# Fitting a minibinder to a surface of mixed charge and grease

How do you cover a few exposed hydrophobic side chains when acids and bases lie right beside them? A binder has to supply nonpolar packing without stranding the neighbouring charges. That is the problem posed by this site on a sugar phosphate isomerase/epimerase from Streptomyces. Every structure here is a computer model, and every effect on binding is calculated from those models rather than measured.

Target sequence: MPRKDGRSRLTMSVRTLGDTPFAERVRTAAAAGFDAIGLSVESYLAAHRDGMDDRTMRTLLDDHGLAVTEVEFLSDWLPAGPGPGPGAGSVKERTAFHIARTFGASRVNAGLFDKAPPGLVAERFAALCERAGGLAVALEFMPFGGIPDLRAAWEAVRLADSSRAGLLIDVWHWVRAGTTADALSPVPPGRVLAVQLCDVGPEALPEARYESLHHRLLPGSGSNHARDVLTVLRRHGAGPQMTAEVMSDDLLAGGPRAAARAAFAATHSVLVSVYGGWPVS

Starting minibinder, 93 residues: MKYKEKIEALKKFIEEVEKNKLDEDIGEVAKFRLIALKIEAKKGEPSDSYEFWFNLLAELLEERGIKITSKNEDEDFEKFLEKNLKKLEELIK

The binder meets the target mainly through its second and third helices. They face hydrophobic target residues L45 and V91, the acidic pair D53 and D54, and the arginines R49, R55 and R94. Each trial adds binder mutations to the best design so far, the incumbent, and is compared with it.

## The two contact helices

Q: What does F32D/L56Y/E59L do in trial 1? Binder F32 rests against target L45, H48 and R49, while binder L56 leans on target R94 and binder E59 forms a salt bridge with it.

A: The modelled interaction gets far weaker, and the starting design stays. The variant cannot be placed reliably, so its contacts are unknown. Replacing a packed ring with a charge and removing a salt bridge are both plausible costs, but their effects cannot be separated.

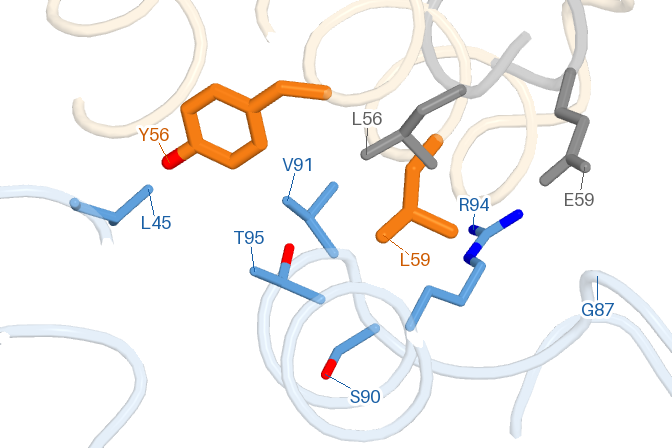
E59L and L56Y are laid onto the earlier design's pose near target V91, R94 and T95, with old side chains gray, new ones orange and target residues blue. Only one of the repeated predictions is pictured each time, with dashes for its possible hydrogen bonds; the text follows the consensus of the predictions, so the two can differ.

Q: How does trial 2, E28S/I39M/S49A, fare? Binder E28 grazes target R49, and binder I39 covers target G51 and D53. Binder S49, early in helix 3, hydrogen-bonds to target H48 and D54, including the latter's backbone.

A: This variant is expected to be a weaker binder and is dropped. M39 keeps the isoleucine's contacts, S28 has no lasting partner, and A49 only brushes the target. The likeliest cost is the serine hydroxyl and its hydrogen bonds.

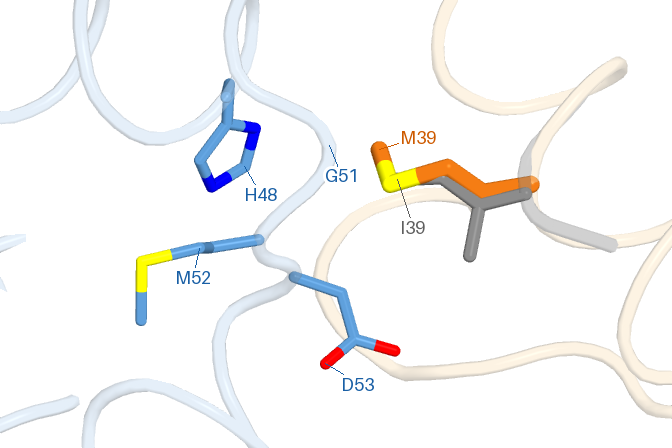
I39M is shown beside target H48, G51, M52 and D53.

Q: What about E28F/F32Y/I68V in trial 3? On helix 2, E28 skims target R49 and binder F32 lies across target L45, H48 and R49. Binder I68 is a loop residue outside the interface.

A: The modelled interaction gets stronger, making this the new incumbent. F28 nestles against target L45 and V91. Binder Y32 still lies on target L45 and R49 and adds a hydrogen bond to R49. Elsewhere, binder I35 reaches target H48 and binder S49 touches target D53. Fuller hydrophobic coverage is a plausible reason, possibly helped by the hydrogen bond.

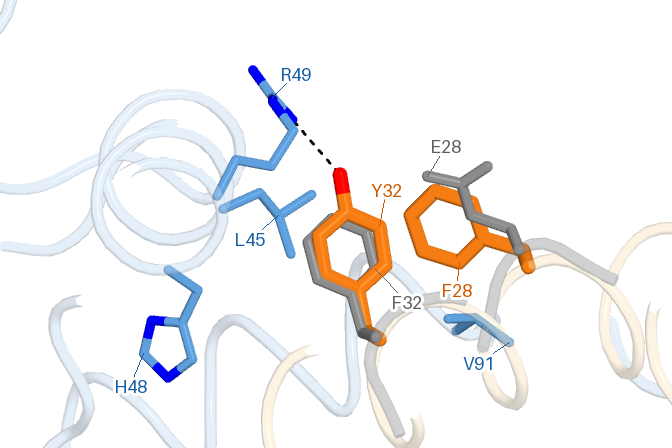
F32Y and E28F appear with target L45, H48, R49 and V91.

## Around the edges of the interface

Q: Trial 4 makes R33L/A58V/K83E in helices 2, 3 and 4, where none of the old residues holds a target contact. What follows?

A: The combination is predicted to be beneficial and is carried forward in a new incumbent. The new residues make no lasting target contacts either, and binder S49 loses its packing against target D53, so contacts do not explain the gain. An effect on the binder's own fold is possible.

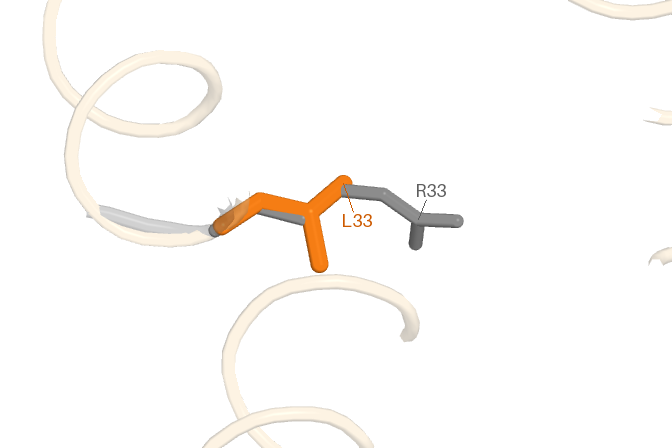
R33L is shown with no target residue near enough to draw.

## The start of helix 3 and the acidic pair

Q: What happens with D48E/S49T/D74N in trial 5? In the incumbent, D48 only grazes target D54, binder S49 hydrogen-bonds to target H48 and D54, and binder D74, in helix 4, has no target partner.

A: The set is predicted to be neutral, so the incumbent stays. T49 keeps the bonds to target D54 and trades the one to target H48 for packing. Binder E48 forms a salt bridge with target R58 but sits near the like charge of target D54. Binder K43 moves away from target R55, and binder S47 loses its hydrogen bond to target D53. Gains and losses may cancel.

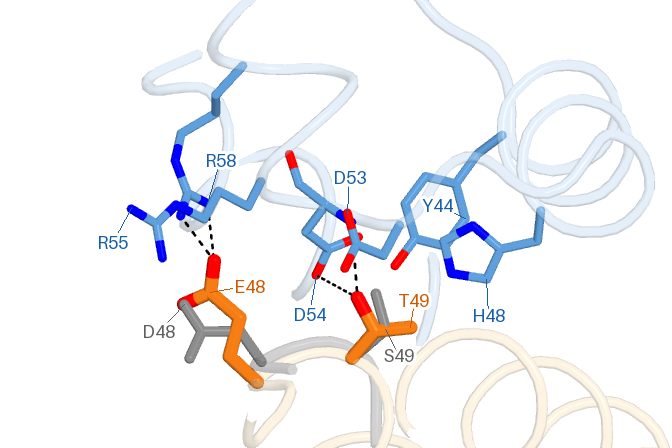
S49T and D48E are drawn with target H48, D54, R55 and R58.

Q: Trial 6 is D48E/S49T/L91V, changing the same pair beside target D54 along with binder L91, a noncontacting residue in helix 4. How does it compare?

A: The modelled interaction is essentially unchanged, and the variant is not kept. The contacts shift as before, except that E48 reaches target R58 without crowding target D54. That repulsion alone therefore seems unlikely to have masked a gain.

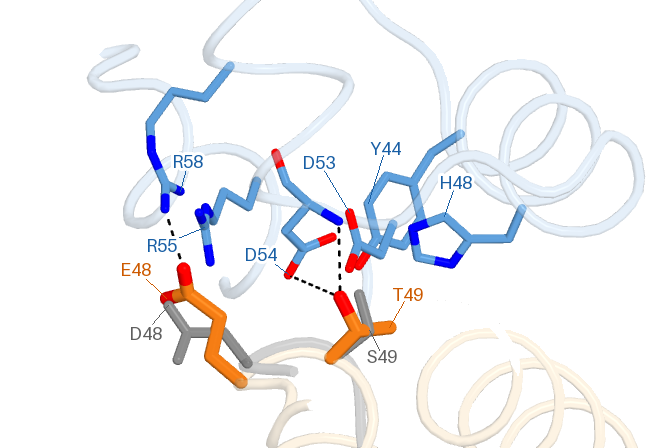
S49T and D48E face target H48, D53, D54 and R58.

Q: And D48E/S49T/E75G in trial 7? The pair beside target D54 is now joined by binder E75, another helix 4 residue off the interface.

A: The variant is expected to bind about as well as the incumbent, which remains. E48 pairs with target R58 and presses against the like-charged target D54. Binder T49 behaves as before, and binder S47 again lets go of target D53. Glycine often loosens a helix, but no net cost shows here.

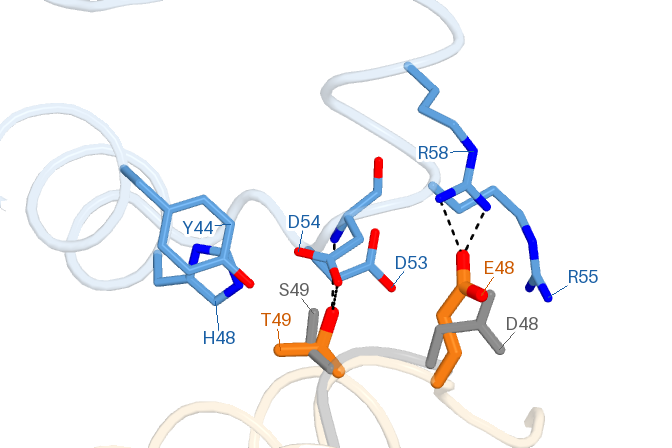
S49T and D48E sit among target Y44, H48, D54 and R58.

Q: What does trial 8, G44N/S49T/D74N, bring? Binder S49 bonds to target H48 and D54, whereas binder G44, in a loop, and D74 have no regular contacts.

A: These mutations are predicted to be neutral and are set aside. Neither asparagine engages the target, and T49 holds target D54. The bond from binder S47 to target D53 disappears even with binder D48 intact, so that loss does not require D48E.

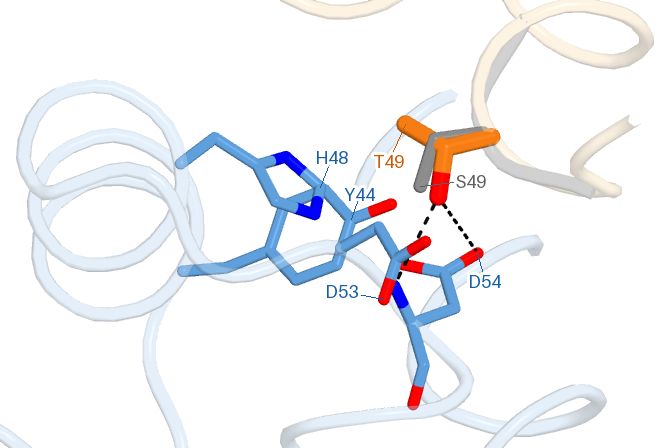
S49T is shown with target Y44, H48, D53 and D54.

Q: How does K11E/D48E/S49T do in trial 9? It combines the pair beside target D54 with a charge reversal at binder K11, a noncontacting residue in helix 1.

A: The modelled interaction holds level, leaving the incumbent in place. E11 finds no partner, while E48 and T49 repeat their trial 5 contacts and S47 loses its bond. Threonine looks like a fair substitute for serine, probably because it keeps a hydroxyl within reach of target D54.

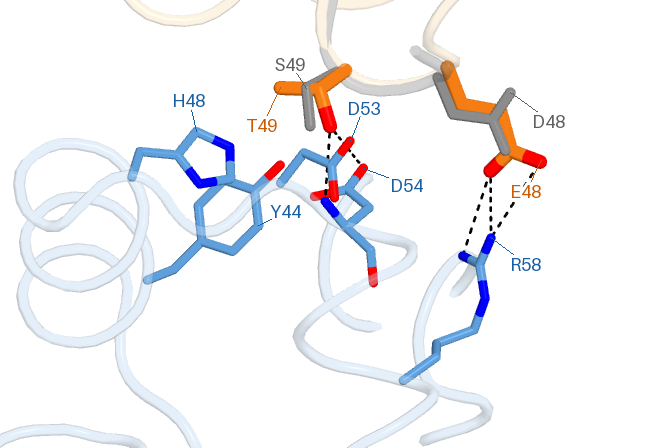
S49T and D48E lie next to target H48, D54 and R58.

## The charged flanks

Q: What comes of L56I/E59K/E63D in trial 10? All three helix 3 positions meet target R94, binder L56 through packing and E59 and E63 through salt bridges.

A: The set is predicted to be deleterious and is discarded. I56 and D63 preserve their predecessors' contacts, but K59 merely skims target G87 and R94. Swapping an acid for a base beside an arginine is the probable cost, though the subtler mutations may contribute.

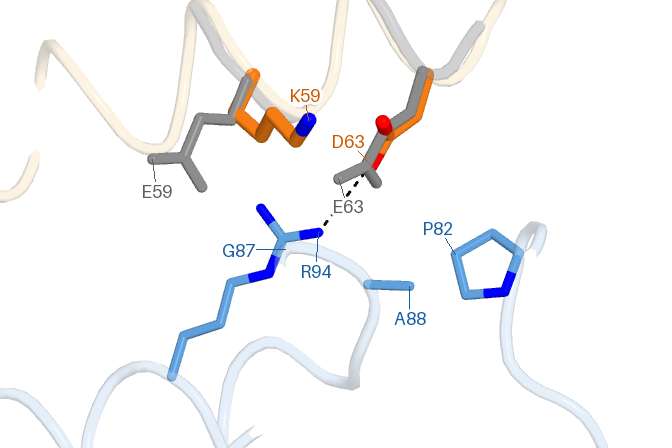
E63D and E59K are drawn near target G87, A88 and R94.

Q: What does P46D/D48E/S49K do in trial 11? The backbone of binder loop residue P46 hydrogen-bonds to target R55, binder D48 grazes target D54, and binder S49 bonds to target H48 and D54.

A: The modelled interaction gets weaker, so the incumbent stands. K49 spreads over target Y44, H48, D53 and D54, forming a salt bridge with D54, and binder E48 pairs with target R58. However, the hydrogen bonds formerly made by binder P46, S47 and S49 are gone. Exposed salt bridges may be poor compensation for that closely fitted network.

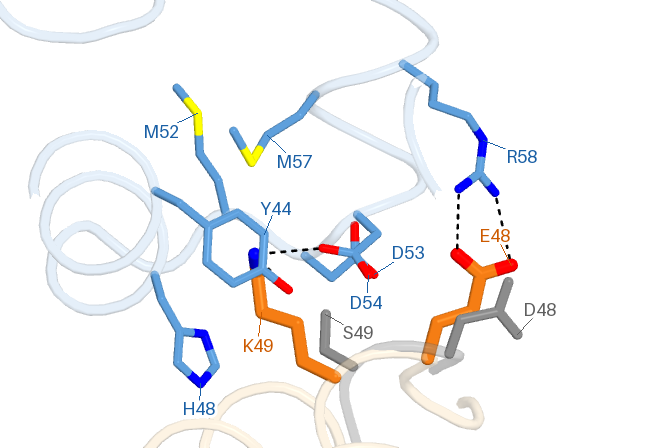
S49K and D48E appear beside target Y44, H48, D53, D54 and R58.

## Across the helical face and its connecting loop

Q: How does trial 12, F28A/K43I/L60Y, turn out? Binder F28 covers target L45 and V91, and binder L60 also touches V91. Binder K43 forms a salt bridge with target D53, close to the like charge of target R55.

A: A weaker binder is expected, and the mutations are dropped. A28 falls out of contact, and I43 scarcely reaches target D53. Binder Y32 shifts from target R49 to V91, and binder S49 loses its bond to the target D54 backbone. Binder Y60 keeps the packing and gains hydrogen bonds to the backbone of target G89 and V91, apparently too little to offset the losses.

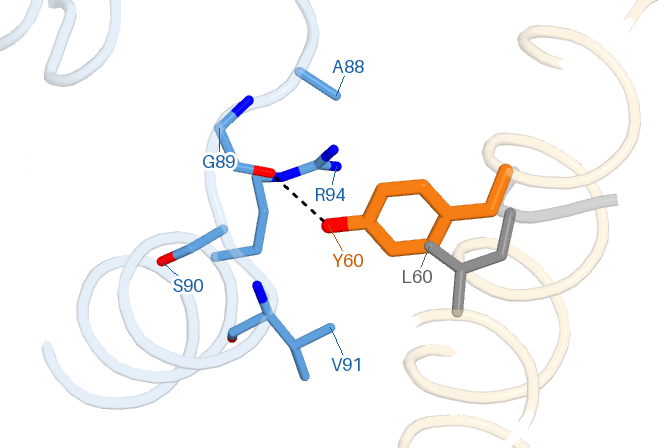
L60Y is shown against target G89, S90, V91 and R94.

Q: What about K43R/P46G/S49T in trial 13? The old residues bond to target D53, to target R55, and to target H48 and D54, respectively.

A: The trio is predicted to be neutral and is not adopted. R43 maintains the salt bridge and T49 the bonds to target D54, while binder positions 46 and 47 lose their hydrogen bonds. Those loop bonds also vanish in trial 11, which points toward the lysine or the new aspartate as the trouble there.

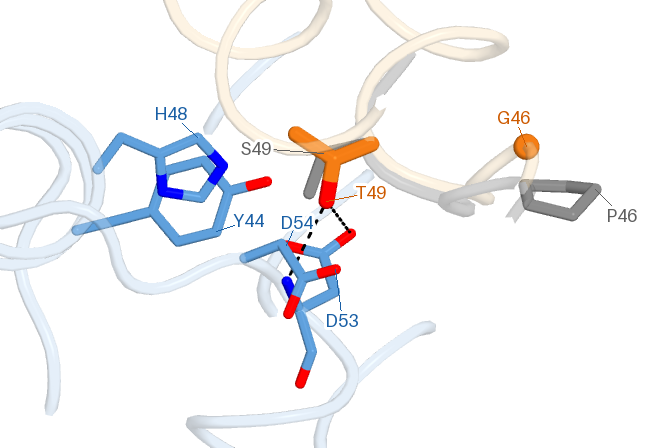
S49T and P46G are drawn with target Y44, H48, D53 and D54.

Q: What follows from F28Y/K43F/F52S in trial 14? Binder F28 sits on target L45 and V91, binder K43 pairs with target D53, and binder F52, in helix 3, rests on target T95 and H98.

A: This variant is expected to be a much weaker binder and is rejected. No dependable pose emerges from which to read contacts. Shrinking F52 could leave a gap and K43F removes a charge partner, but no single mutation can be blamed.

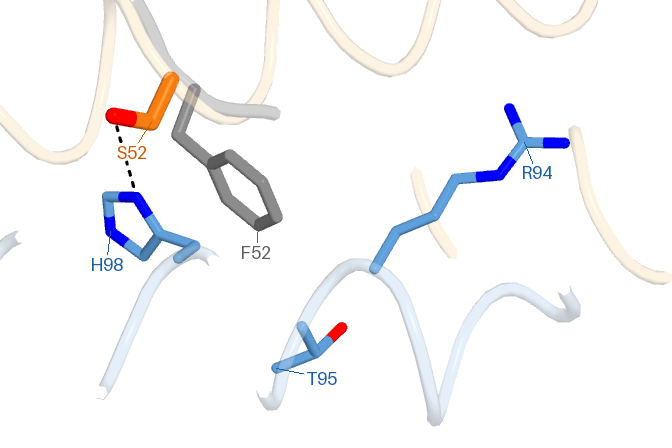
F52S appears near target R94, T95 and H98.

Q: How does A30S/Y32F/S49T fare in trial 15? Binder A30, in helix 2, has no target contact. Binder Y32 lies on target L45 and hydrogen-bonds to target R49, and binder S49 bonds to target H48 and D54.

A: The modelled interaction stays about the same, and the incumbent is retained. S30 remains off the interface, T49 makes its usual contacts, and F32 rests on target L45, H48 and R49 without the hydrogen bond. The tyrosine hydroxyl thus seems dispensable. That hints at E28F as the source of trial 3's gain, although no variant isolates it.

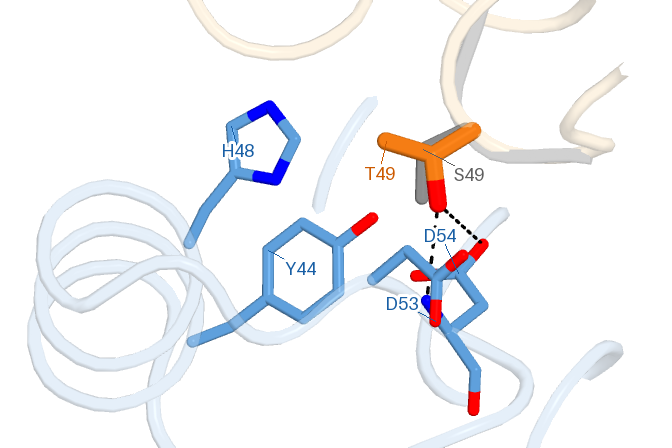
S49T sits beside target Y44, H48, D53 and D54.

## The whole interface

The best design is the one from trial 4, which carries E28F/F32Y/R33L/A58V/I68V/K83E and is expected to be a stronger binder than the start.

Final sequence: MKYKEKIEALKKFIEEVEKNKLDEDIGFVAKYLLIALKIEAKKGEPSDSYEFWFNLLVELLEERGIKVTSKNEDEDFEKFLEENLKKLEELIK

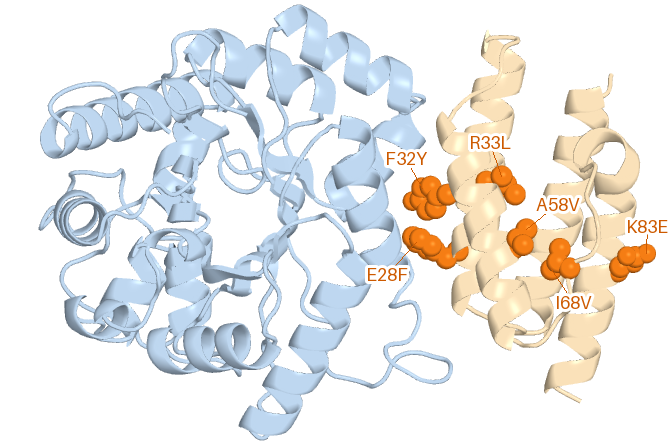
The final complex shows the target in pale blue and the binder in pale orange, with side chains that differ from the start as orange spheres.

The predictions favor broad hydrophobic coverage of target L45 and V91, supplied by binder F28, V29, W53, L60 and either tyrosine or phenylalanine at 32. Binder F52 extends the packing to target T95 and H98, and binder I35 and I39 carry it toward target H48 and D53.

Around that core, they favor a small hydroxyl side chain at binder position 49 for target D54, lysine or arginine at 43 for target D53, and acids at 59 and 63 for target R94, with binder L56 alongside. An added salt bridge to target R58 brings no predicted net gain.

Because the mutations come in groups, the warnings are inferences. The predictions argue against replacing the binder's interface rings with small or charged residues, removing the charge partners at 43 and 59, or exchanging the hydroxyl at 49 for alanine or lysine.